# Mutations in a minibinder against a Rhipicephalus secreted protein

The site on this putative conserved secreted protein from Rhipicephalus mixes acidic side chains with aromatic and aliphatic ones, across both helices and loops. A binder must cover the nonpolar surface while leaving the nearby charges with water or a suitable partner. All structures were models, and computation alone decided whether a mutation helped binding, harmed it or left it unchanged.

Target sequence: MNPAVLLFCIAYIASTHAFNHNGQYSQWLQEKDEQGGEHPQYSDYEWSLPEIGQGVSVTAKVFYDSTLKSTASSQNEVTEDENEPTLEDFKKLFKEVEDFFHTLSIMIKIEVVSVHQIDSLGVENKPGSLEANVTLEKLKGHVATEQDGNNTINYLFTRKPLFVKATGEEPNDHYTYYGTFKTFCSTMKSAVVVHHEGMNNSTNAIGATAWIFGLTGFDAVELDFFTMLWVFQRCPKSSCPAHCTPGCPAK

Starting binder sequence: MKRYYISFEDDRIVVRDEKGNVVEVVPEKQFDNLLEVVRFFFKRYGEGAIRVNLRSKGIKKFLKKL

Computed backbone of the complex, before any changes:
Amino acid sequence: MNPAVLLFCIAYIASTHAFNHNGQYSQWLQEKDEQGGEHPQYSDYEWSLPEIGQGVSVTAKVFYDSTLKSTASSQNEVTEDENEPTLEDFKKLFKEVEDFFHTLSIMIKIEVVSVHQIDSLGVENKPGSLEANVTLEKLKGHVATEQDGNNTINYLFTRKPLFVKATGEEPNDHYTYYGTFKTFCSTMKSAVVVHHEGMNNSTNAIGATAWIFGLTGFDAVELDFFTMLWVFQRCPKSSCPAHCTPGCPAK
Amino acid sequence: MKRYYISFEDDRIVVRDEKGNVVEVVPEKQFDNLLEVVRFFFKRYGEGAIRVNLRSKGIKKFLKKL
Repeated sequence: MNPAVLLFCIAYIASTHAFNHNGQYSQWLQEKDEQGGEHPQYSDYEWSLPEIGQGVSVTAKVFYDSTLKSTASSQNEVTEDENEPTLEDFKKLFKEVEDFFHTLSIMIKIEVVSVHQIDSLGVENKPGSLEANVTLEKLKGHVATEQDGNNTINYLFTRKPLFVKATGEEPNDHYTYYGTFKTFCSTMKSAVVVHHEGMNNSTNAIGATAWIFGLTGFDAVELDFFTMLWVFQRCPKSSCPAHCTPGCPAK
Repeated sequence: MKRYYISFEDDRIVVRDEKGNVVEVVPEKQFDNLLEVVRFFFKRYGEGAIRVNLRSKGIKKFLKKL
């Protein structure tokens, strides 16, 4: 169990209970379901969430440790992980992250602006694994003085499993990511450590990004809709106007 | 760009166009999570063309596995 998740879940539940029981989002969805009167045709099967996050951009700053460089010896993946990950590799990864959010009507854009190797942030729990909470604090310290926009997320990718307990705990305490909950576009810098499972697997990056947005789980997306809307409203808007050129987000 | 809507209905994934016409049906069992479903349909219909029906009854198990 993630201690930061536990603390934030307690505070999150307390702050959202007034909305969760009768929140406009849940009530709005409930009313749409119950309204299947004279014209139930397409709304029952084709309904999706209202689009949110339009004009919101994420600036992704990527750090990785040396465990990502040795994937060339793992299998037959010669060209993808032959030496070390590149900016283009992470741009492809985060394009999939972006596209996934679009399927949920979360219309953010993600720009990977930097990729740097750094090996000094990981704090091992036991050989081959990281202490997630201490490693996250080191990542936060590393980026603390950067003059970034509040829409920046700092990712540390590692192949090492993430754990919270320091002494020999079983793998069931494993985290796929560990980061700053709901900090996107706030006065706190957003940082997350990601257990990377390969460039063809964006699952953990998706979860890590959602956590930074304040989404407690994808099965809770309906409950977290207004939280994300509120989080996104504090962001600096994209420079793309309503009459966007080809470089702006597609609808 | 045409949009397609994916819903989880019983043991099937149903793809509908903007007019509500069914254009494809595939078994749910071949997918472990929503990302795999989305990848499959991106390949068929293009990136950005897909929307997921969050009210479909079978979706929660695919959301929890993500």

The 66-residue starting binder could not be placed reliably on the target. Each design was built from, and compared with, the best one so far, called the parent sequence. Mutated positions always belong to the binder.

## 1. S7->D

The mutation S7->D, in the first strand, was predicted to improve binding and was carried forward. The new aspartate made no persistent contact with the target, and the starting binder offered no dependable complex for comparison, so the contacts left the gain unexplained.

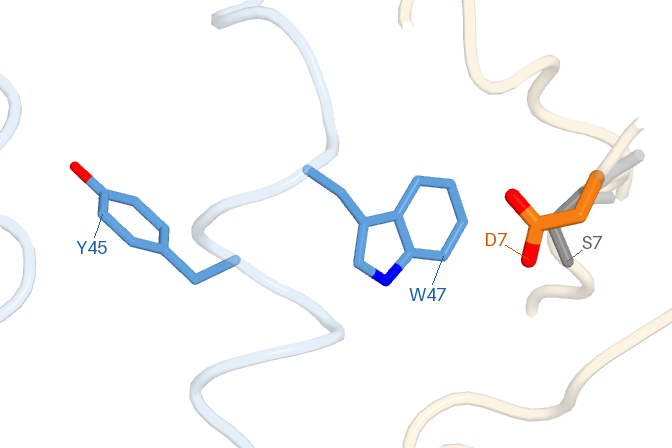
S7->D is shown near target Y45 and W47, with the old side chain gray, the new one orange and target residues blue. Each close-up shows one of several predicted models, with close polar atoms joined by dashes; the text follows the consensus of the predictions, so the two can differ.

## 2. V38->S

V38->S, in the first helix, had a strongly negative predicted effect. The valine had rested against target F100 and T103, whereas the serine design had no well-defined binding position. A small polar side chain probably covered this patch poorly in this parent sequence.

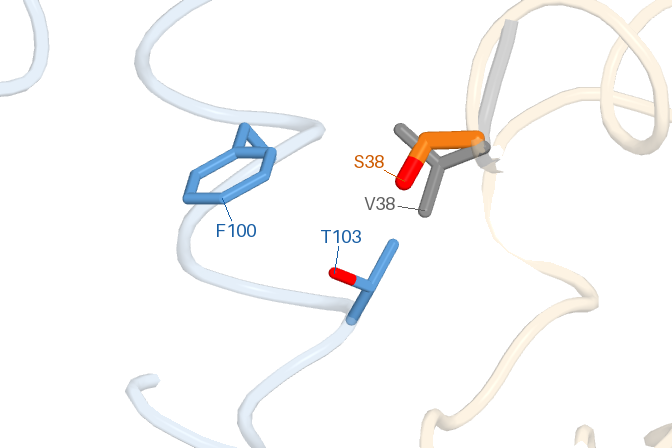
V38->S is overlaid on the parent complex beside target F100 and T103.

## 3. L34->A

With L34->A, one helical turn earlier, predicted affinity was much lower. The leucine had lain against the ring of target F100, and without it the binder could not be placed reliably. Alanine was presumably too short to supply that hydrophobic contact.

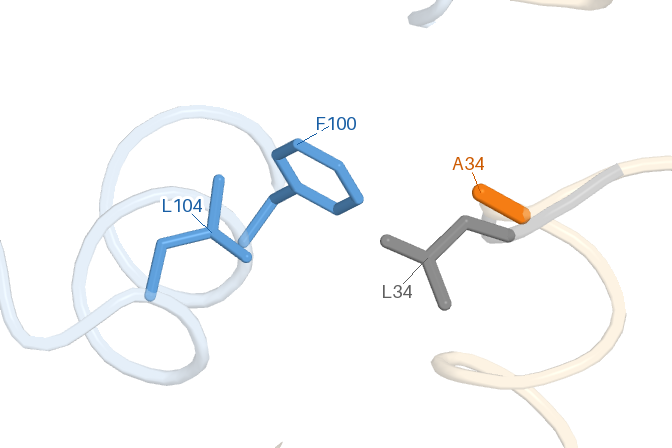
L34->A is overlaid on the parent complex beside target F100 and L104.

## 4. L63->F

L63->F, in the second helix, was predicted to weaken binding. The leucine had contacted target F218, but the phenylalanine design gave no trustworthy complex. The rigid ring may have been hard to accommodate in this particular background.

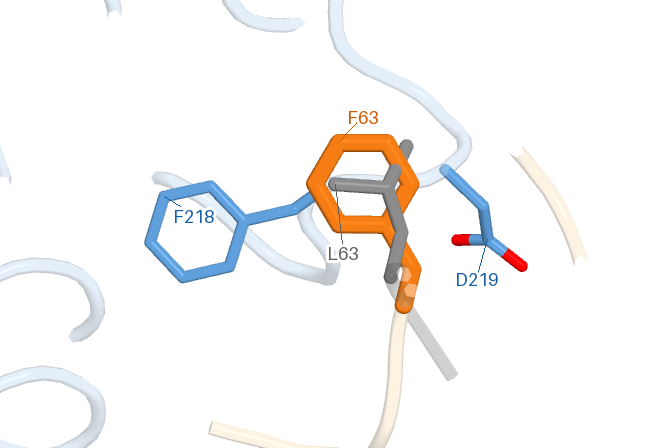
L63->F is overlaid on the parent complex near target F218 and D219.

## 5. R51->K

The design carrying R51->K, in the fourth strand, was predicted to bind worse. Lysine preserved the salt bridge to target E51 and added a hydrogen bond to the backbone of H102, but lost arginine's packing against T103 and M107. Charge alone thus seemed insufficient, and the broad guanidinium group may have covered this surface better.

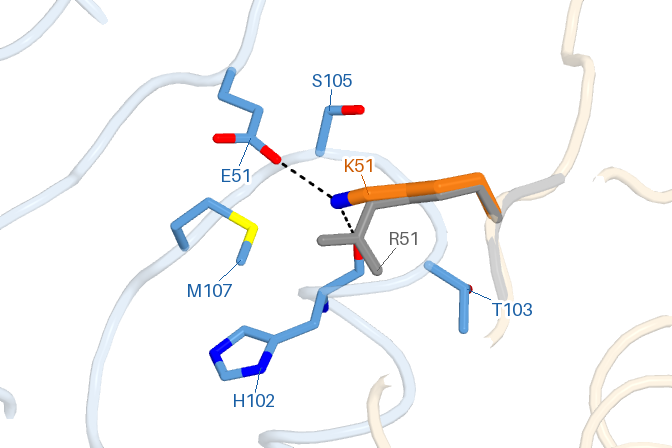
R51->K is shown with target E51, H102, T103, S105 and M107, the old binder overlaid on the new complex.

## 6. Y5->F, V38->S and E47->S

Together, Y5->F, V38->S and E47->S were predicted to strengthen binding, and all three entered the parent sequence. The binder settled into a different position. In the first strand, F5 lay against target W47 as the tyrosine had, while S38 only grazed target F100 and T103.

The loop glutamate at position 47 had pressed against the like-charged target D99, whereas serine just brushed K95 and D99. Relief of that repulsion was a plausible benefit, although no design isolated it. V38->S, unfavorable alone, was tolerated in this combination.

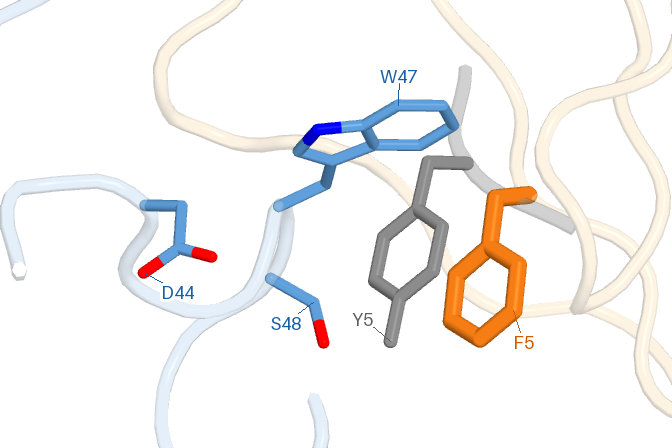
Y5->F is shown with target D44, W47 and S48.

## 7. R39->K, S47->K and R55->F

The predicted effect of combining R39->K, S47->K and R55->F was negative. K47 formed a salt bridge with target D99, and F55 packed against target E222, which the loop arginine had only skimmed. In the first helix, however, K39 lost arginine's salt bridge to target E96 and its hydrogen bond to the N200 backbone.

The binder also moved, separating its R3, L35 and R51 from target E51, E96 and M107, respectively. The losses apparently outweighed the gains, but could not be assigned to one mutation.

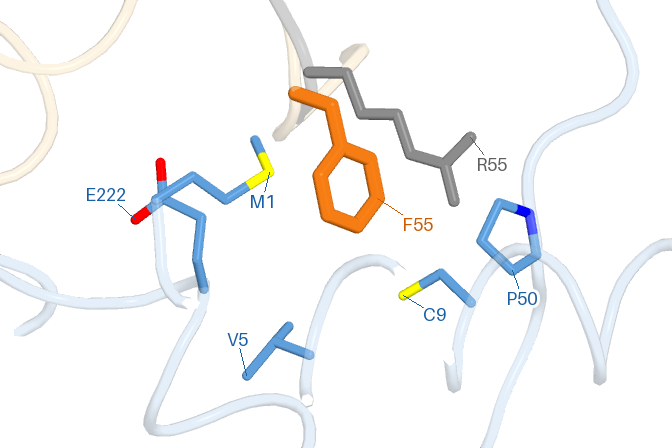
R55->F is shown with target M1, V5, C9, P50 and E222, the old binder overlaid on the new complex.

## 8. N53->E

N53->E, in the loop after the fourth strand, was predicted to impair binding severely. The neutral asparagine had lain against target W47, and the glutamate design had no reliable placement. A carboxylate may have been costly to bury beside tryptophan on an already acidic surface.

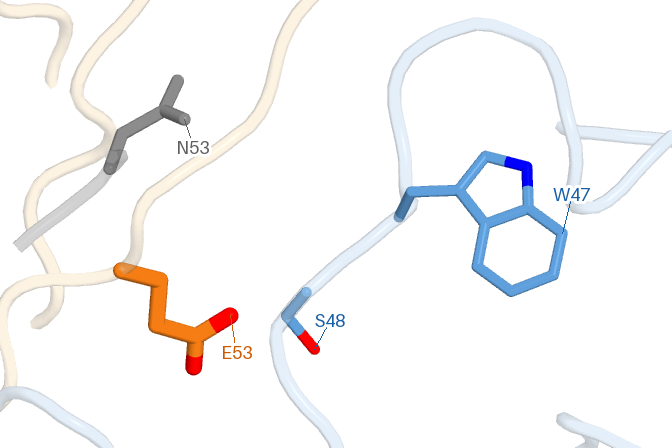
N53->E is shown with target W47 and S48.

## 9. R55->Q

Predicted affinity was lower with R55->Q. Arginine had made glancing contacts with target T16, E46, W47 and E222, whereas glutamine only brushed L49 in a repositioned complex. Even without close pairing, the positive charge may have been useful near the two glutamates.

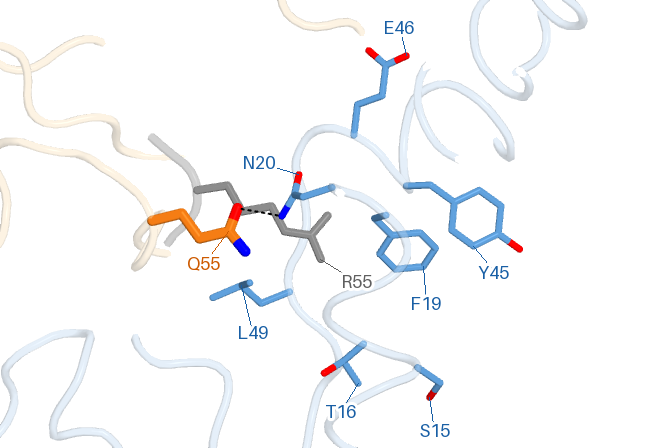
R55->Q is shown among target residues including T16, Y45, E46 and L49.

## 10. S47->G

The design with S47->G was predicted to bind far worse. Serine had lightly touched target K95 and D99, and glycine retained only a marginal contact with D99. So small a change in contacts did not explain the large effect, though added loop flexibility or loss of the hydroxyl may have contributed.

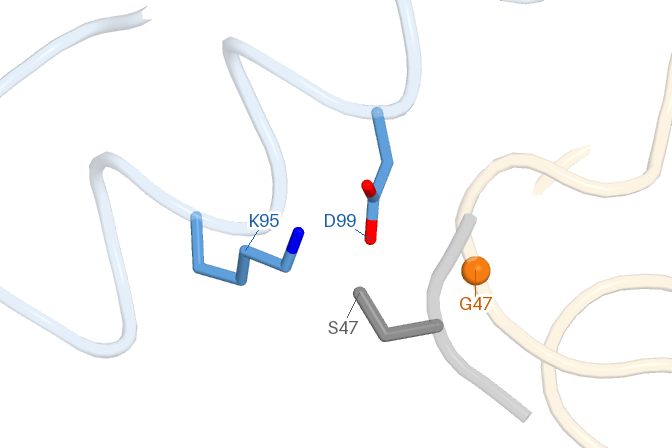
S47->G is shown with target K95 and D99.

## 11. N53->L, L54->F and K57->E

The loop mutations N53->L, L54->F and K57->E were jointly predicted to weaken binding greatly, and the modelled complex became unreliable. In the parent sequence, N53 had met target W47, L54 had nestled among target L49, L104 and V221, and K57 had no lasting partner. Altered packing or the charge reversal could have been responsible, and their effects were not separable.

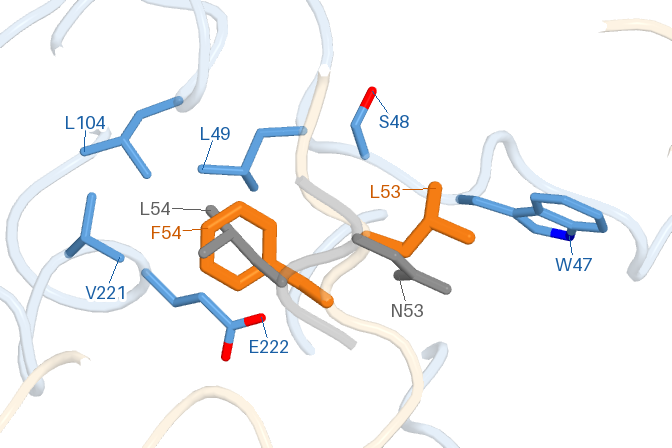
L54->F and N53->L are overlaid on the parent complex near target W47, L49, L104 and V221.

## 12. F5->I, R51->H and K64->W

F5->I, R51->H and K64->W together had a large negative predicted effect. I5 lost the contact with target W47. H51 still touched target E51 and M107 and hydrogen-bonded to S105, but the salt bridge was gone. In the second helix, W64 reached target F100 and F218, where lysine had only skimmed D219.

As the binder moved, its K65 paired with target D219, its L66 traded target F100 for G217, and its F42 left target T103. The new contacts apparently failed to compensate for the old ones.

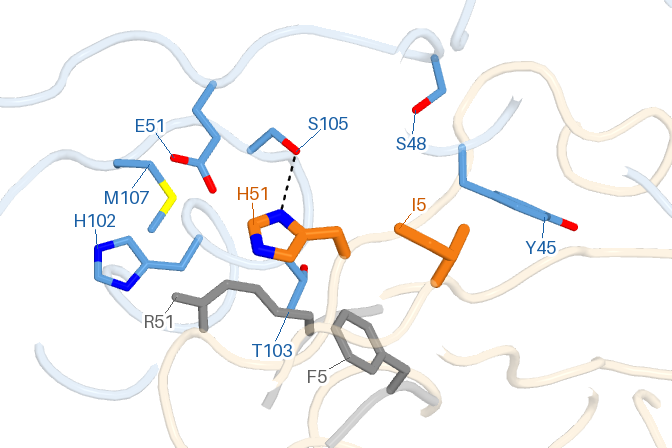
R51->H and F5->I are shown among target residues including Y45, E51, S105 and M107.

## 13. F42->V

F42->V, in the first helix, was predicted to improve binding greatly and was retained. Phenylalanine had contacted target D99 and T103, while valine touched only D99. Binder R51 gained a contact with target S105, and binder R39 lost its packing against target E96. These changes did not clearly account for the gain, but a compact nonpolar side chain may have seated more easily against the target helix.

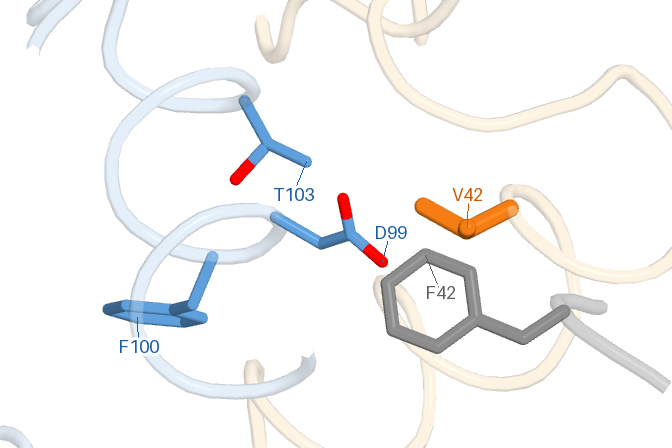
F42->V is shown with target D99, F100 and T103.

## 14. K19->D, E24->D and V42->E

With K19->D, E24->D and V42->E, predicted affinity was much lower. Neither position 19, in a loop, nor position 24, in the third strand, contacted the target steadily before or after. E42, however, put a carboxylate against target D99, making repulsion the likeliest cause, though it was not tested alone. The binder was displaced, with its R16 meeting target Y42 and its R51 leaving target S105.

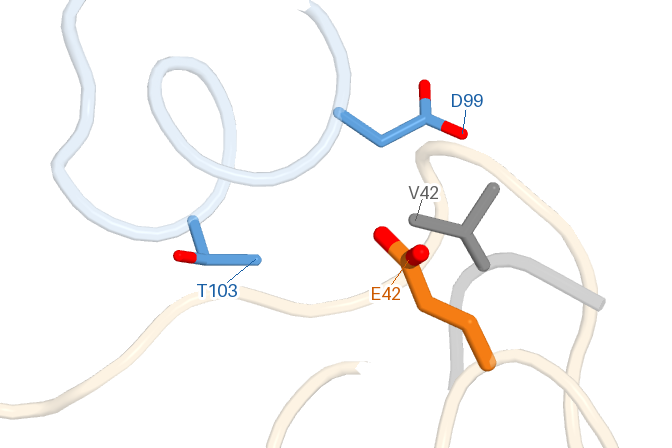
V42->E is shown with target D99 and T103.

## 15. L63->F

In the updated parent sequence, L63->F left predicted affinity essentially unchanged and was not kept. Both side chains lay against target F218 and D219. The contrast with design 4 suggested that tolerance of the ring depended on the rest of the binder.

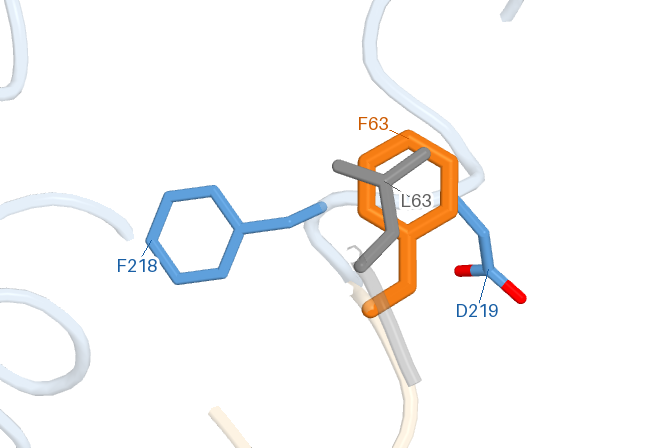
L63->F is shown with target F218 and D219.

## 16. I50->L

I50->L, in the fourth strand, was predicted to impair binding. Both isomers contacted target T103, but the neighboring binder R51 lost its contact with target S105. Isoleucine branches at the beta carbon, a shape that favors strands and may have held this segment in place better.

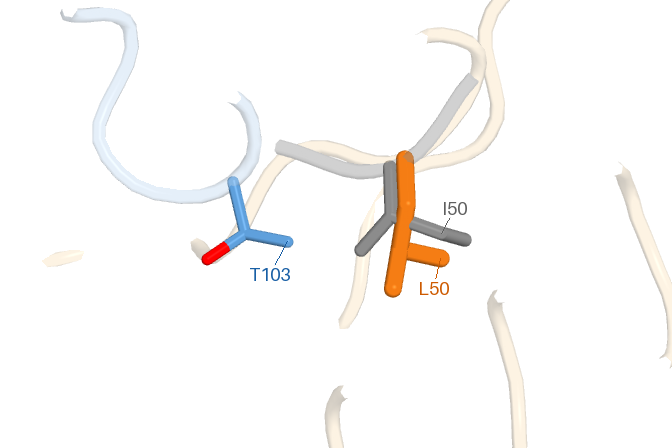
I50->L is shown with target T103.

## 17. I50->V, K57->T and L66->V

The combination of I50->V, K57->T and L66->V had a positive predicted effect and became the parent sequence. V50 kept both beta branching and the contact with target T103. The terminal V66 lay against target F100 and F218 as leucine had, and position 57 still had no steady partner. The unchanged contacts did not explain the gain or single out a mutation.

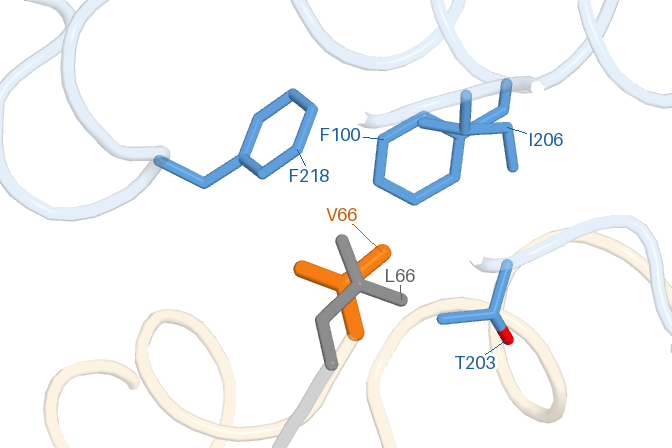
L66->V is shown with target F100, T203, I206 and F218.

## 18. L54->Y

The design with L54->Y was predicted to bind about as well as the parent sequence and was not adopted. Tyrosine kept leucine's contacts with target L49 and V221 and also reached L104, while binder R55 lost its packing against target E222. These changes may have offset each other. The tolerated ring also suggested that aromatic bulk alone did not explain design 11.

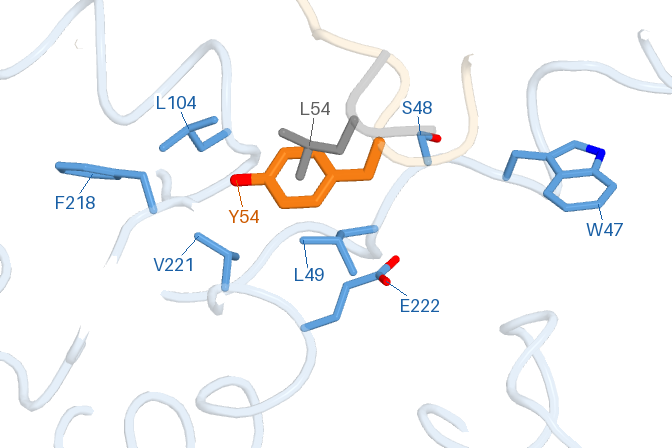
L54->Y is shown among target residues including L49, L104, V221 and E222.

## The best design and the preferences of the site

Design 17 was the best overall, with a confidently modelled interface and far higher predicted affinity than the starting binder. It carried Y5->F, S7->D, V38->S, F42->V, E47->S, I50->V, K57->T and L66->V.

Its sequence: MKRYFIDFEDDRIVVRDEKGNVVEVVPEKQFDNLLEVSRFFVKRYGSGAVRVNLRSTGIKKFLKKV

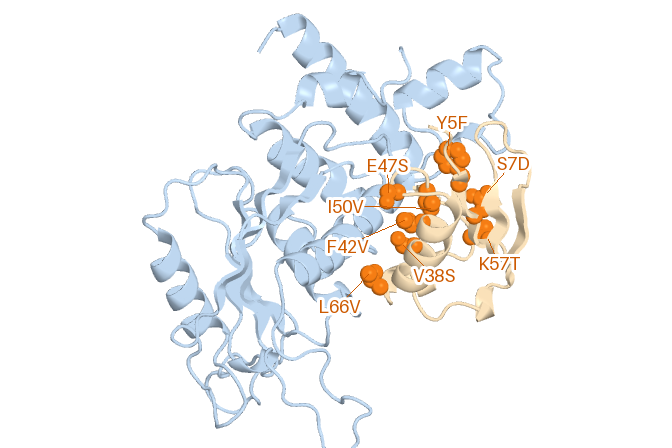
The whole final complex is shown with the target pale blue, the binder pale orange and side chains that differ from the start as orange spheres.

The predictions favored nonpolar cover for the target's hydrophobic groups. Binder L34 and V66 met target F100, V66 and L63 met F218, F5 met W47, L35 met I206, and L54 met L49 and V221. In the fourth strand, beta-branched V50 lay against target T103, and binder V52 formed a backbone-to-backbone hydrogen bond with the same residue.

Arginine was the favored partner for the target's glutamates. Binder R3 and R51 paired with target E51, R39 with E96, and R55 with E222, while R39 also hydrogen-bonded to the target N200 backbone. Beside target D99, the predictions instead favored small neutral side chains: valine at binder position 42 and a hydrogen-bonding serine at 47.

They argued against acids at binder positions 42 and 53 and probably 47, phenylalanine at 42, glycine at 47, alanine at 34, leucine at 50, and replacing arginine at 51 or 55. Aromatic rings at 54 and 63 brought no predicted advantage, and serine at 38 was tolerated only alongside other mutations.